# An antibody Fv against a DUF4143 domain-containing protein

## The starting interface

The starting design was an antibody Fv modelled against a DUF4143 domain-containing protein from Prevotellaceae, with its loops gathered around a target loop and the adjoining helix and strands.

Target, possibly one domain of the protein: MGKPRQNTWYGLAFERICMLHIPQIKKRLGIEQIYTEYYSWRSKCSTPAAQIDLLIERADHLINLCEIKYSQSPYTITKEEELHIRTRMADFVEETGVRHGILPTLITTFGIRPNAHSAIAQVQLTMDDLFDDMG

Starting Fv: VH: EVKLEESGGGLVQPGGSMKLSCVASGFSSRNRYINWVRQSPEKGLEWVAEIYIKEEGGVTYYAESVKGRFTISSDKSKRSVYLQMNNLRAEDTGIYFCSLEYGYKHYWGQGTLVTVSS VL: QAVVTQESALTTSPGETVTLTCRSSTGALTFYSSVNWVQEKPDHLFTGLIGGMNTRVPGVPARFSGSLIGDKAALTITGAQTDDEAIYFCALLVNSQYVFGGGTKLTVL

Predicted complex (target, then binder):
Amino acid sequence: MGKPRQNTWYGLAFERICMLHIPQIKKRLGIEQIYTEYYSWRSKCSTPAAQIDLLIERADHLINLCEIKYSQSPYTITKEEELHIRTRMADFVEETGVRHGILPTLITTFGIRPNAHSAIAQVQLTMDDLFDDMG
Amino acid sequence: EVKLEESGGGLVQPGGSMKLSCVASGFSSRNRYINWVRQSPEKGLEWVAEIYIKEEGGVTYYAESVKGRFTISSDKSKRSVYLQMNNLRAEDTGIYFCSLEYGYKHYWGQGTLVTVSS
Amino acid sequence: QAVVTQESALTTSPGETVTLTCRSSTGALTFYSSVNWVQEKPDHLFTGLIGGMNTRVPGVPARFSGSLIGDKAALTITGAQTDDEAIYFCALLVNSQYVFGGGTKLTVL
């Protein structure tokens, strides 16, 4: 019972680390010179309520839809997770009415294990990417 | 059941003014884009102006050919968007459509005719 | 100043597949470009078909699809019908402004 609660704590900590390193995220995305706004989002309509950890809305009419995933090894995207990401994108666009192109962006601790579903992660960042400027 | 209805068109002399209205209903998104697009035999479809309606404020954009003469605005309580057209010219003649865009969907009204002629 | 280019006219037959294209003078389109397709029928009846490159507007028949082919946006009608005879416009979002093409007159014989 301790390991599931410990993994939840690490997941929350990793999310906080990402939110504290938005400038490094923007640097790795190559958008330091572009006006951006960032926020989280929770659906008011879906059941269960869809949530997106981080959205980076860009002046070039793109939105990085960021999913933040903690894992102790390279993250494996399942068919179910791919569907969840696609559904969240659709729900977000429908509810918010944006015209922006949506870039699914996965931020993981140790990267993504390539498989039949990993193409959904069109943009990928790792924990190491968040700390490059610090060292 | 998205419905758009334009009104306010008619005949006007050069240099005159006219105000078009667009009432839009049947959608649930609070953020949406309303565009005015005009059609003429000589120019085809020409984008005129846009308002991006947000819960807080709105952002407007204009075609260069109308900038300074036309003003787009909204009244959220009436679900209406307006196009105030001043200093009208013959080349402003055409059928004016409002269109609604949200979530990659777009819808068009029936159009209202504006004729600028002496 | 952006120019949006479409075929001026195309002819097809009932049951055939036809593809209309749309390109920008300002550069190659990408899958994330904002592209709207709209159909005009007499008298000035406009119907939105596709938005966001490939999203079908609710109520639009499944035979209409949007795609990126090379550096151009494309509208494909799979199994054309006689009442698909119309003028088809694309609109591209360039610098926060829509730019319309000249329209493609589709004839179905």

All structures here were computed, and statements about binding come from those models rather than from experiment. Heavy- and light-chain residues carry the prefixes H: and L:, target residues carry none, and numbering is sequential along each chain.

Target Arg99 formed salt bridges with H:Glu50 and H:Glu101 and lay against H:Tyr33, H:Tyr104 and L:Leu93. CDR-H3 ran along the neighbouring helix end, where H:Lys105 paired with Glu94, while the light chain reached the strand residues His61, Ile102 and Leu103. Each design was made from the running best, initially this Fv, and compared with it.

## Heavy-chain contacts along the Arg99 loop

H:Y33F removed the hydroxyl from a CDR-H1 tyrosine that rested against Arg99. Predicted binding was sharply reduced, and the Fv could no longer be placed reliably. The hydroxyl may have supported the polar surroundings of Arg99, although the contacts did not show how.

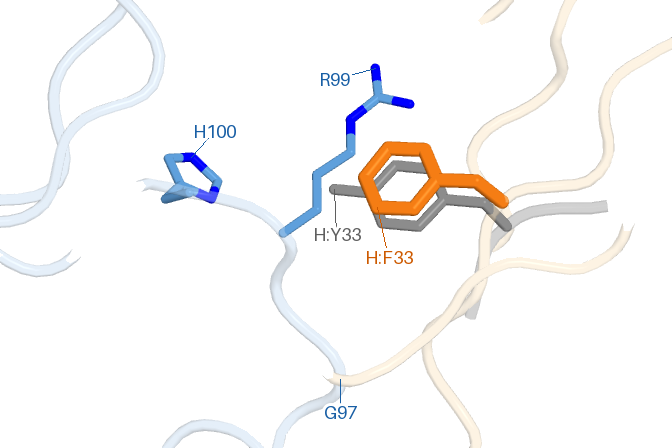
H:Y33F near Gly97, Arg99 and His100, with the old side chain gray, the new one orange and target residues blue. These views use one predicted model apiece and draw its polar contacts as dashes; the text follows the consensus of the predictions, so the two can differ.

H:N31D put a charge on a CDR-H1 residue that had hydrogen-bonded to the backbone of Thr96. Predicted binding was essentially unchanged. The aspartate made no lasting contact, suggesting that this bond contributed little, and the asparagine stayed.

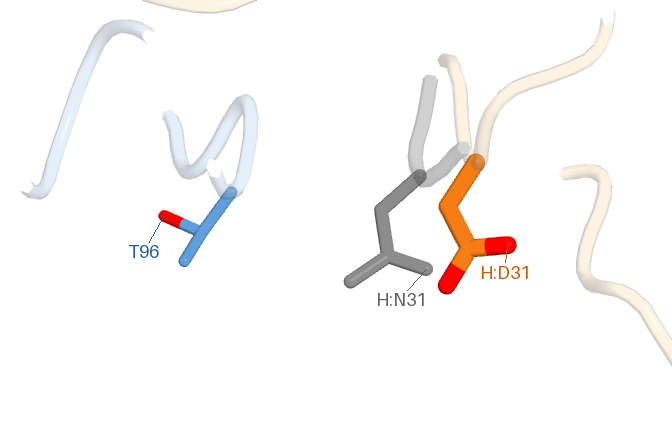
H:N31D beside Thr96.

H:Y102L + H:Y104D replaced two CDR-H3 tyrosines. The first had only grazed Glu94 and Gly97; the second lay against Val93, Arg99 and His100 and hydrogen-bonded to the His100 backbone. Predicted affinity was much lower, with no dependable binding mode. Exchanging a well-packed ring for a short acid was a plausible cause, but the two substitutions could not be separated.

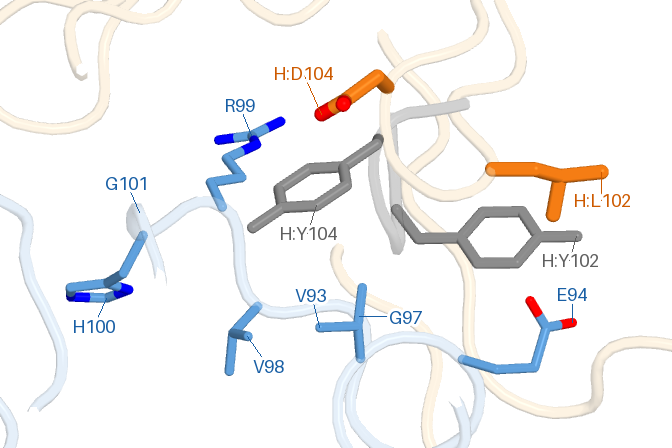
H:Y102L + H:Y104D with Val93, Glu94, Gly97, Arg99 and His100.

## Aromatic residues of CDR-L1 and CDR-H3

L:F31E replaced a CDR-L1 phenylalanine that had no consistent contact with the target. Predicted affinity was higher, and this design became the running best. The glutamate merely brushed Gln122, too little to explain the gain, though an acid may have suited this edge better than an unpartnered hydrophobic ring.

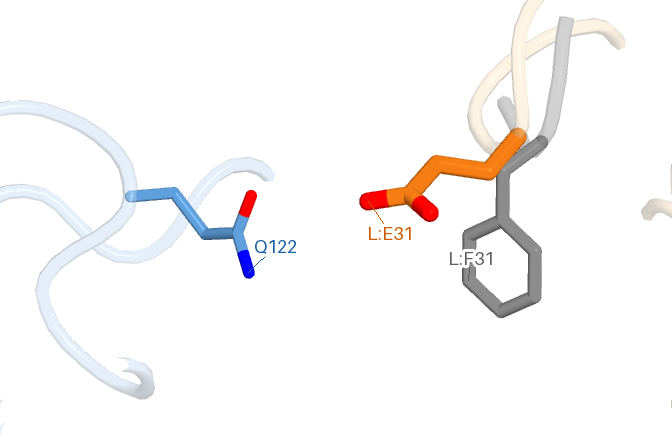
L:F31E near Gln122.

H:Y104F kept the ring that contacted Val93 and Arg99 but removed the hydroxyl that bonded to the His100 backbone. The modelled interface deteriorated severely, and the position of the Fv became uncertain. The ring alone appeared insufficient, probably because the hydrogen bond fixed it in place.

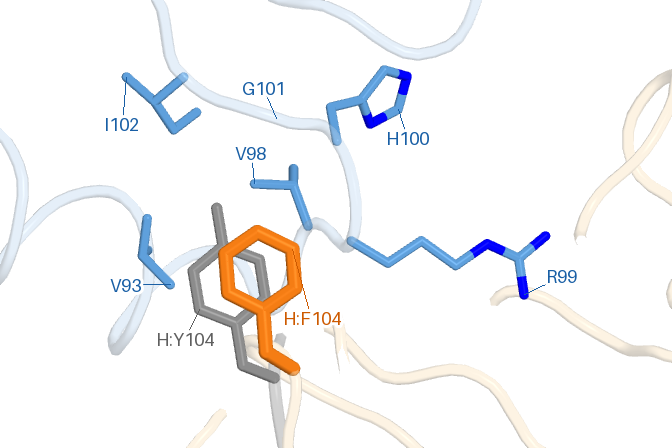
H:Y104F with Val93, Arg99 and His100.

H:Y102R altered a tyrosine that, in the running best, bonded to the backbone of Glu94 and Glu95 and touched Glu94, Thr96 and Gly97. The modelled interaction was about as strong as before. Arginine preserved the backbone bonds and the Gly97 contact, so a long hydrogen-bond donor could apparently serve at this helix end. The tyrosine was retained.

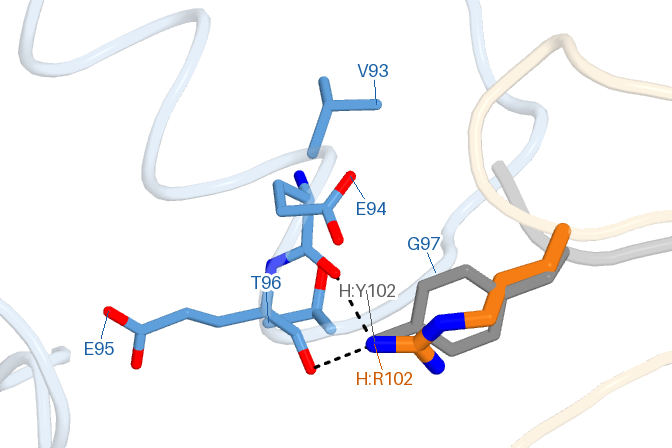
H:Y102R beside Glu94, Glu95, Thr96 and Gly97.

## Arg99 and the neighbouring strands

H:E50L + L:Y32F changed both chains. The CDR-H2 glutamate had formed a salt bridge with Arg99, while the CDR-L1 tyrosine had contacted Leu62, Ile102 and Leu103 and hydrogen-bonded to Gln122. Predicted binding was improved, and both substitutions were carried forward.

H:Leu50 now lay against Arg99, which gained a hydrogen bond from H:Asn35 and kept its salt bridge with H:Glu101. L:Phe32 settled among Met89, Pro104, Ile120 and Gln122, a largely nonpolar patch. H:Tyr33 also reached Val98 and the framework residue H:Tyr61 met His61, while bonds from H:Tyr102 to Glu94 and from L:Ser34 to Arg99 disappeared. Better packing probably outweighed the lost polar contacts, though this design could not apportion the credit.

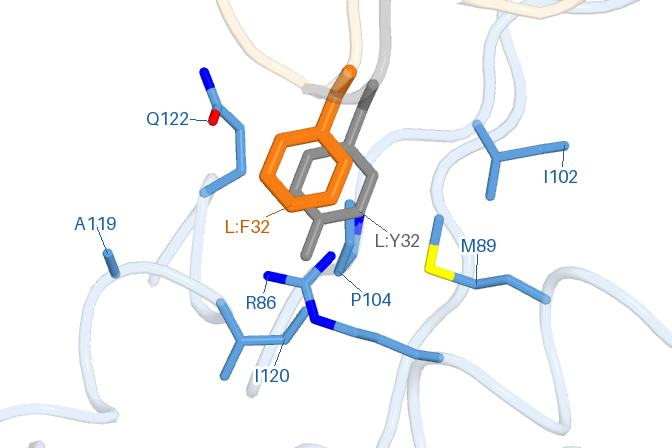
L:Y32F with Met89, Pro104, Ile120 and Gln122, the old binder laid onto the new pose.

H:Y102K + H:Y104K placed lysines where one tyrosine had bonded to the Glu95 backbone and touched Thr96 and Gly97, and the other had met Val93 and bonded to the His100 backbone. The modelled interaction got far weaker, and no trustworthy arrangement emerged. Given the earlier tolerance of arginine at H:102, the loss of H:Tyr104 was the likelier cause, but it was not isolated.

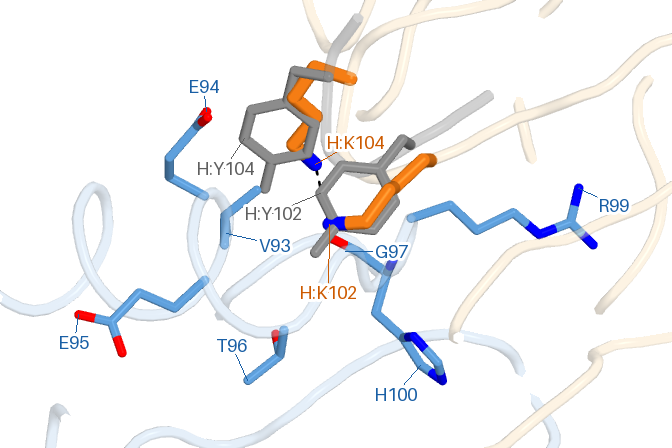
H:Y102K + H:Y104K with Val93, Glu95, Gly97, Arg99 and His100.

L:S96T added a methyl group to a CDR-L3 serine that touched and hydrogen-bonded to His61, while its backbone bonded to Arg99. The modelled interface improved, making this the running best. Threonine kept the backbone bond and fitted against both Asp60 and His61, and H:Tyr61 took over as the hydrogen-bond partner of His61. The branched side chain probably filled this space more snugly.

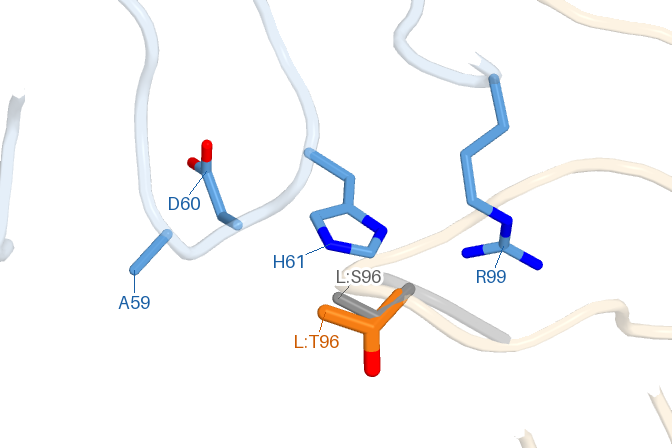
L:S96T beside Asp60, His61 and Arg99.

L:F32P + L:T96V replaced the ring in the Met89 patch and the threonine against Asp60 and His61. Predicted affinity was markedly lower. Proline made no stable contact, valine kept only the backbone bond to Arg99, and the Fv shifted, separating H:Asn35 and H:Leu50 from Arg99 and H:Tyr33 from Val98. Either substitution could have loosened the light chain's hold and so displaced the heavy chain.

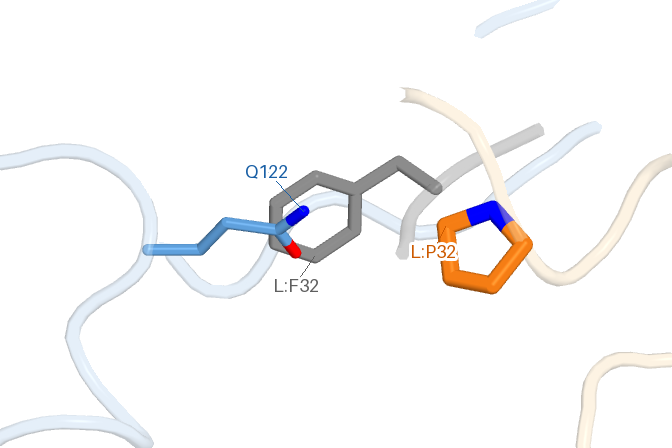
L:F32P near Gln122, with the old binder laid onto the new pose.

L:S34Q lengthened a CDR-L1 residue that only skimmed Arg99 and Gly101. Predicted binding was greatly reduced. Glutamine bonded to the His100 backbone and pressed against Gly101, but H:Tyr61 lost its bond to His61 and L:Thr96 left Asp60. The extra bulk may have wedged the surfaces apart, so that a new hydrogen bond came at the expense of the fit elsewhere.

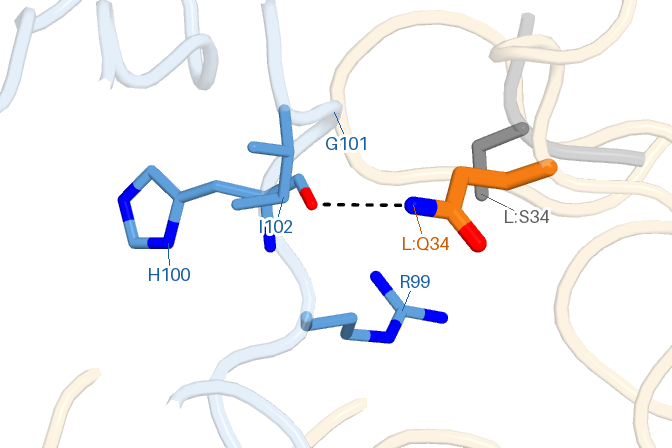
L:S34Q with Arg99, His100 and Gly101.

## The side chains facing Arg99

H:E101D shortened the CDR-H3 glutamate that lay along Arg99 and formed a salt bridge with it. Predicted affinity was far lower, and the complex could not be modelled with confidence. Because the charge was conserved, reach was the likely problem: aspartate holds its carboxylate one methylene closer to the backbone.

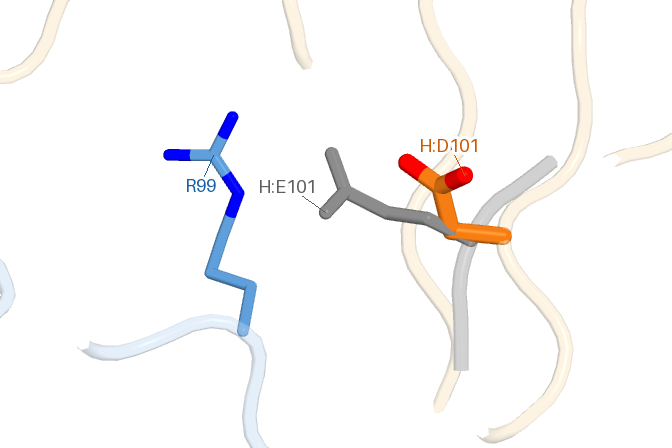
H:E101D and Arg99, with the variant laid onto the earlier design's pose.

H:L50Q put an amide in place of the leucine resting against Arg99. The modelled interaction became much weaker. Glutamine hydrogen-bonded to Arg99, and the earlier backbone bonds of H:Tyr102 and L:Ser34 returned. However, H:Asn35 and H:Tyr61 lost their hydrogen bonds, and H:Glu101 no longer nestled against the arginine. Like the original glutamate, a polar residue here seemed to draw Arg99 into a less favourable arrangement.

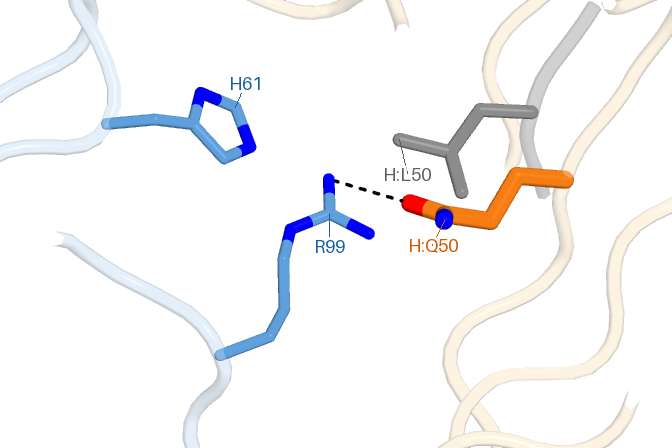
H:L50Q with Arg99 and His61.

## CDR-H3 and the light-chain loops

H:Y104E + L:N95H replaced the tyrosine spanning Val93, Arg99 and His100, together with a CDR-L3 asparagine at the fringe of Asp60. The modelled interface deteriorated greatly. Histidine made closer contact with Asp60, but glutamate scarcely reached Val93 and made no bond to His100. The links from H:Tyr61 to His61 and L:Thr96 to Asp60 also went. Losing the tyrosine could account for the result, although the histidine may have contributed.

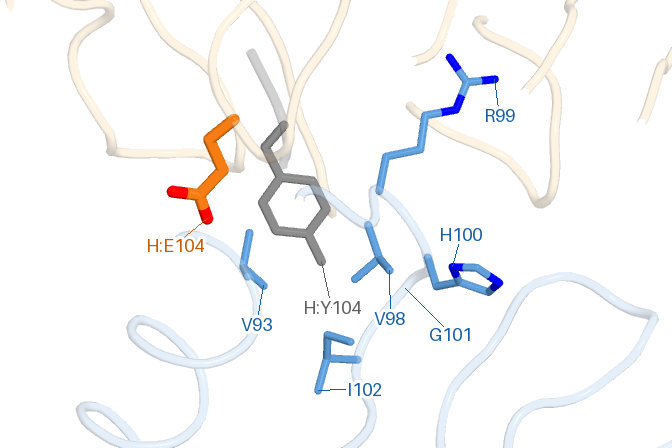
H:Y104E with Val93, Arg99 and His100.

H:Y104N exchanged the same tyrosine, with its packing and its bond to the His100 backbone, for a small amide. Predicted binding was heavily reduced. Asparagine only brushed Val93, and the interface also loosened at Val98, His61 and Asp60. Together with the phenylalanine result, this suggested that the position needed both the reach of the ring and the hydroxyl at its tip.

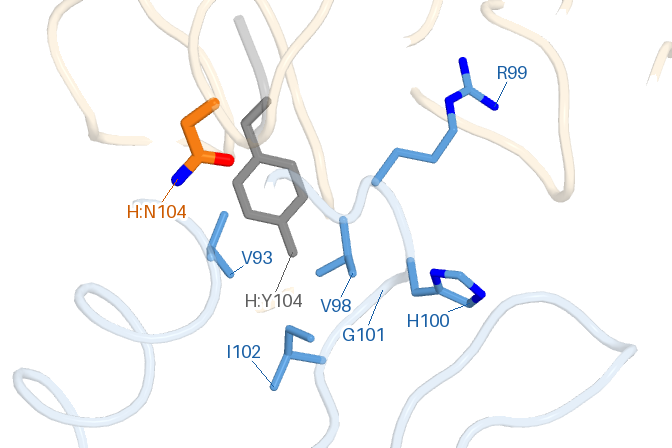
H:Y104N with Val93, Arg99 and His100.

L:F32Y restored the hydroxyl to the ring seated among Met89, Pro104, Ile120 and Gln122. Predicted affinity was much lower. Tyrosine left Met89 and Ile120 for Leu103, and the same links to Val98, His61 and Asp60 were lost. The nonpolar patch probably accommodated a hydroxyl poorly. This reversal showed that phenylalanine mattered in its own right, at least in this background.

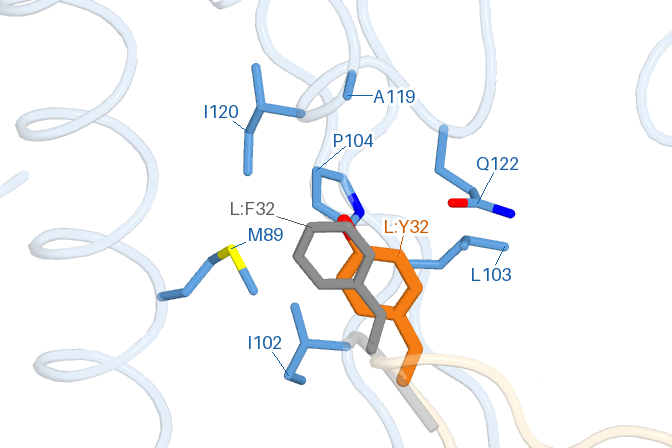
L:F32Y with Met89, Leu103, Pro104, Ile120 and Gln122.

H:G103Q + L:N95K changed a CDR-H3 glycine whose backbone bonded to that of Gly97, and the asparagine that grazed Asp60. The modelled interaction got far weaker, leaving the placement of the Fv unresolved. A side chain may have obstructed the close approach of the backbones, but an effect of the lysine could not be excluded.

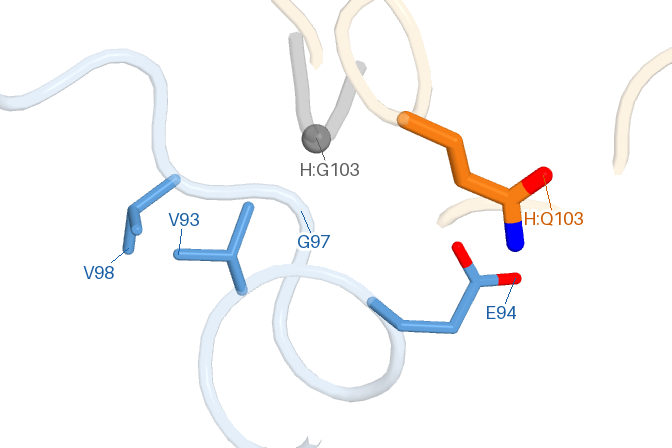
H:G103Q near Val93, Glu94, Gly97 and Val98, with the variant laid onto the earlier design's pose.

## What the target wants from a binder

The best design overall carried H:E50L + L:F31E + L:Y32F + L:S96T. Its predicted affinity was far higher than that of the start, and its interface was modelled with confidence. In this model L:Glu31 formed a salt bridge with Arg86, which had not been evident when the glutamate was introduced.

Final Fv: VH: EVKLEESGGGLVQPGGSMKLSCVASGFSSRNRYINWVRQSPEKGLEWVALIYIKEEGGVTYYAESVKGRFTISSDKSKRSVYLQMNNLRAEDTGIYFCSLEYGYKHYWGQGTLVTVSS VL: QAVVTQESALTTSPGETVTLTCRSSTGALTEFSSVNWVQEKPDHLFTGLIGGMNTRVPGVPARFSGSLIGDKAALTITGAQTDDEAIYFCALLVNTQYVFGGGTKLTVL

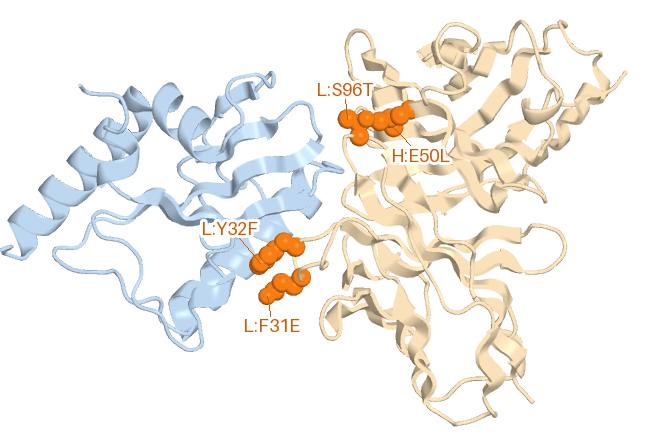
The final complex, with the target pale blue, the binder pale orange and the side chains that differ from the start as orange spheres.

The predictions favoured enclosing Arg99 with a full-length glutamate at H:101, a leucine at H:50 and a tyrosine at H:33, supported by H:Asn35. Along the target's loop and helix end, they favoured tyrosine at H:104 and probably glycine at H:103, whereas H:31 tolerated aspartate and H:102 tolerated arginine. On the light chain, they preferred phenylalanine at L:32 for the nonpolar patch, an acid at L:31 near Arg86, threonine at L:96 against Asp60 and His61, and the small serine at L:34.

The models argued against removing the hydroxyl of H:Tyr33 or H:Tyr104, adding one to L:Phe32, shortening H:Glu101, or placing glutamine at H:50 or L:34. A new hydrogen bond did not raise predicted affinity when it disturbed the surrounding fit.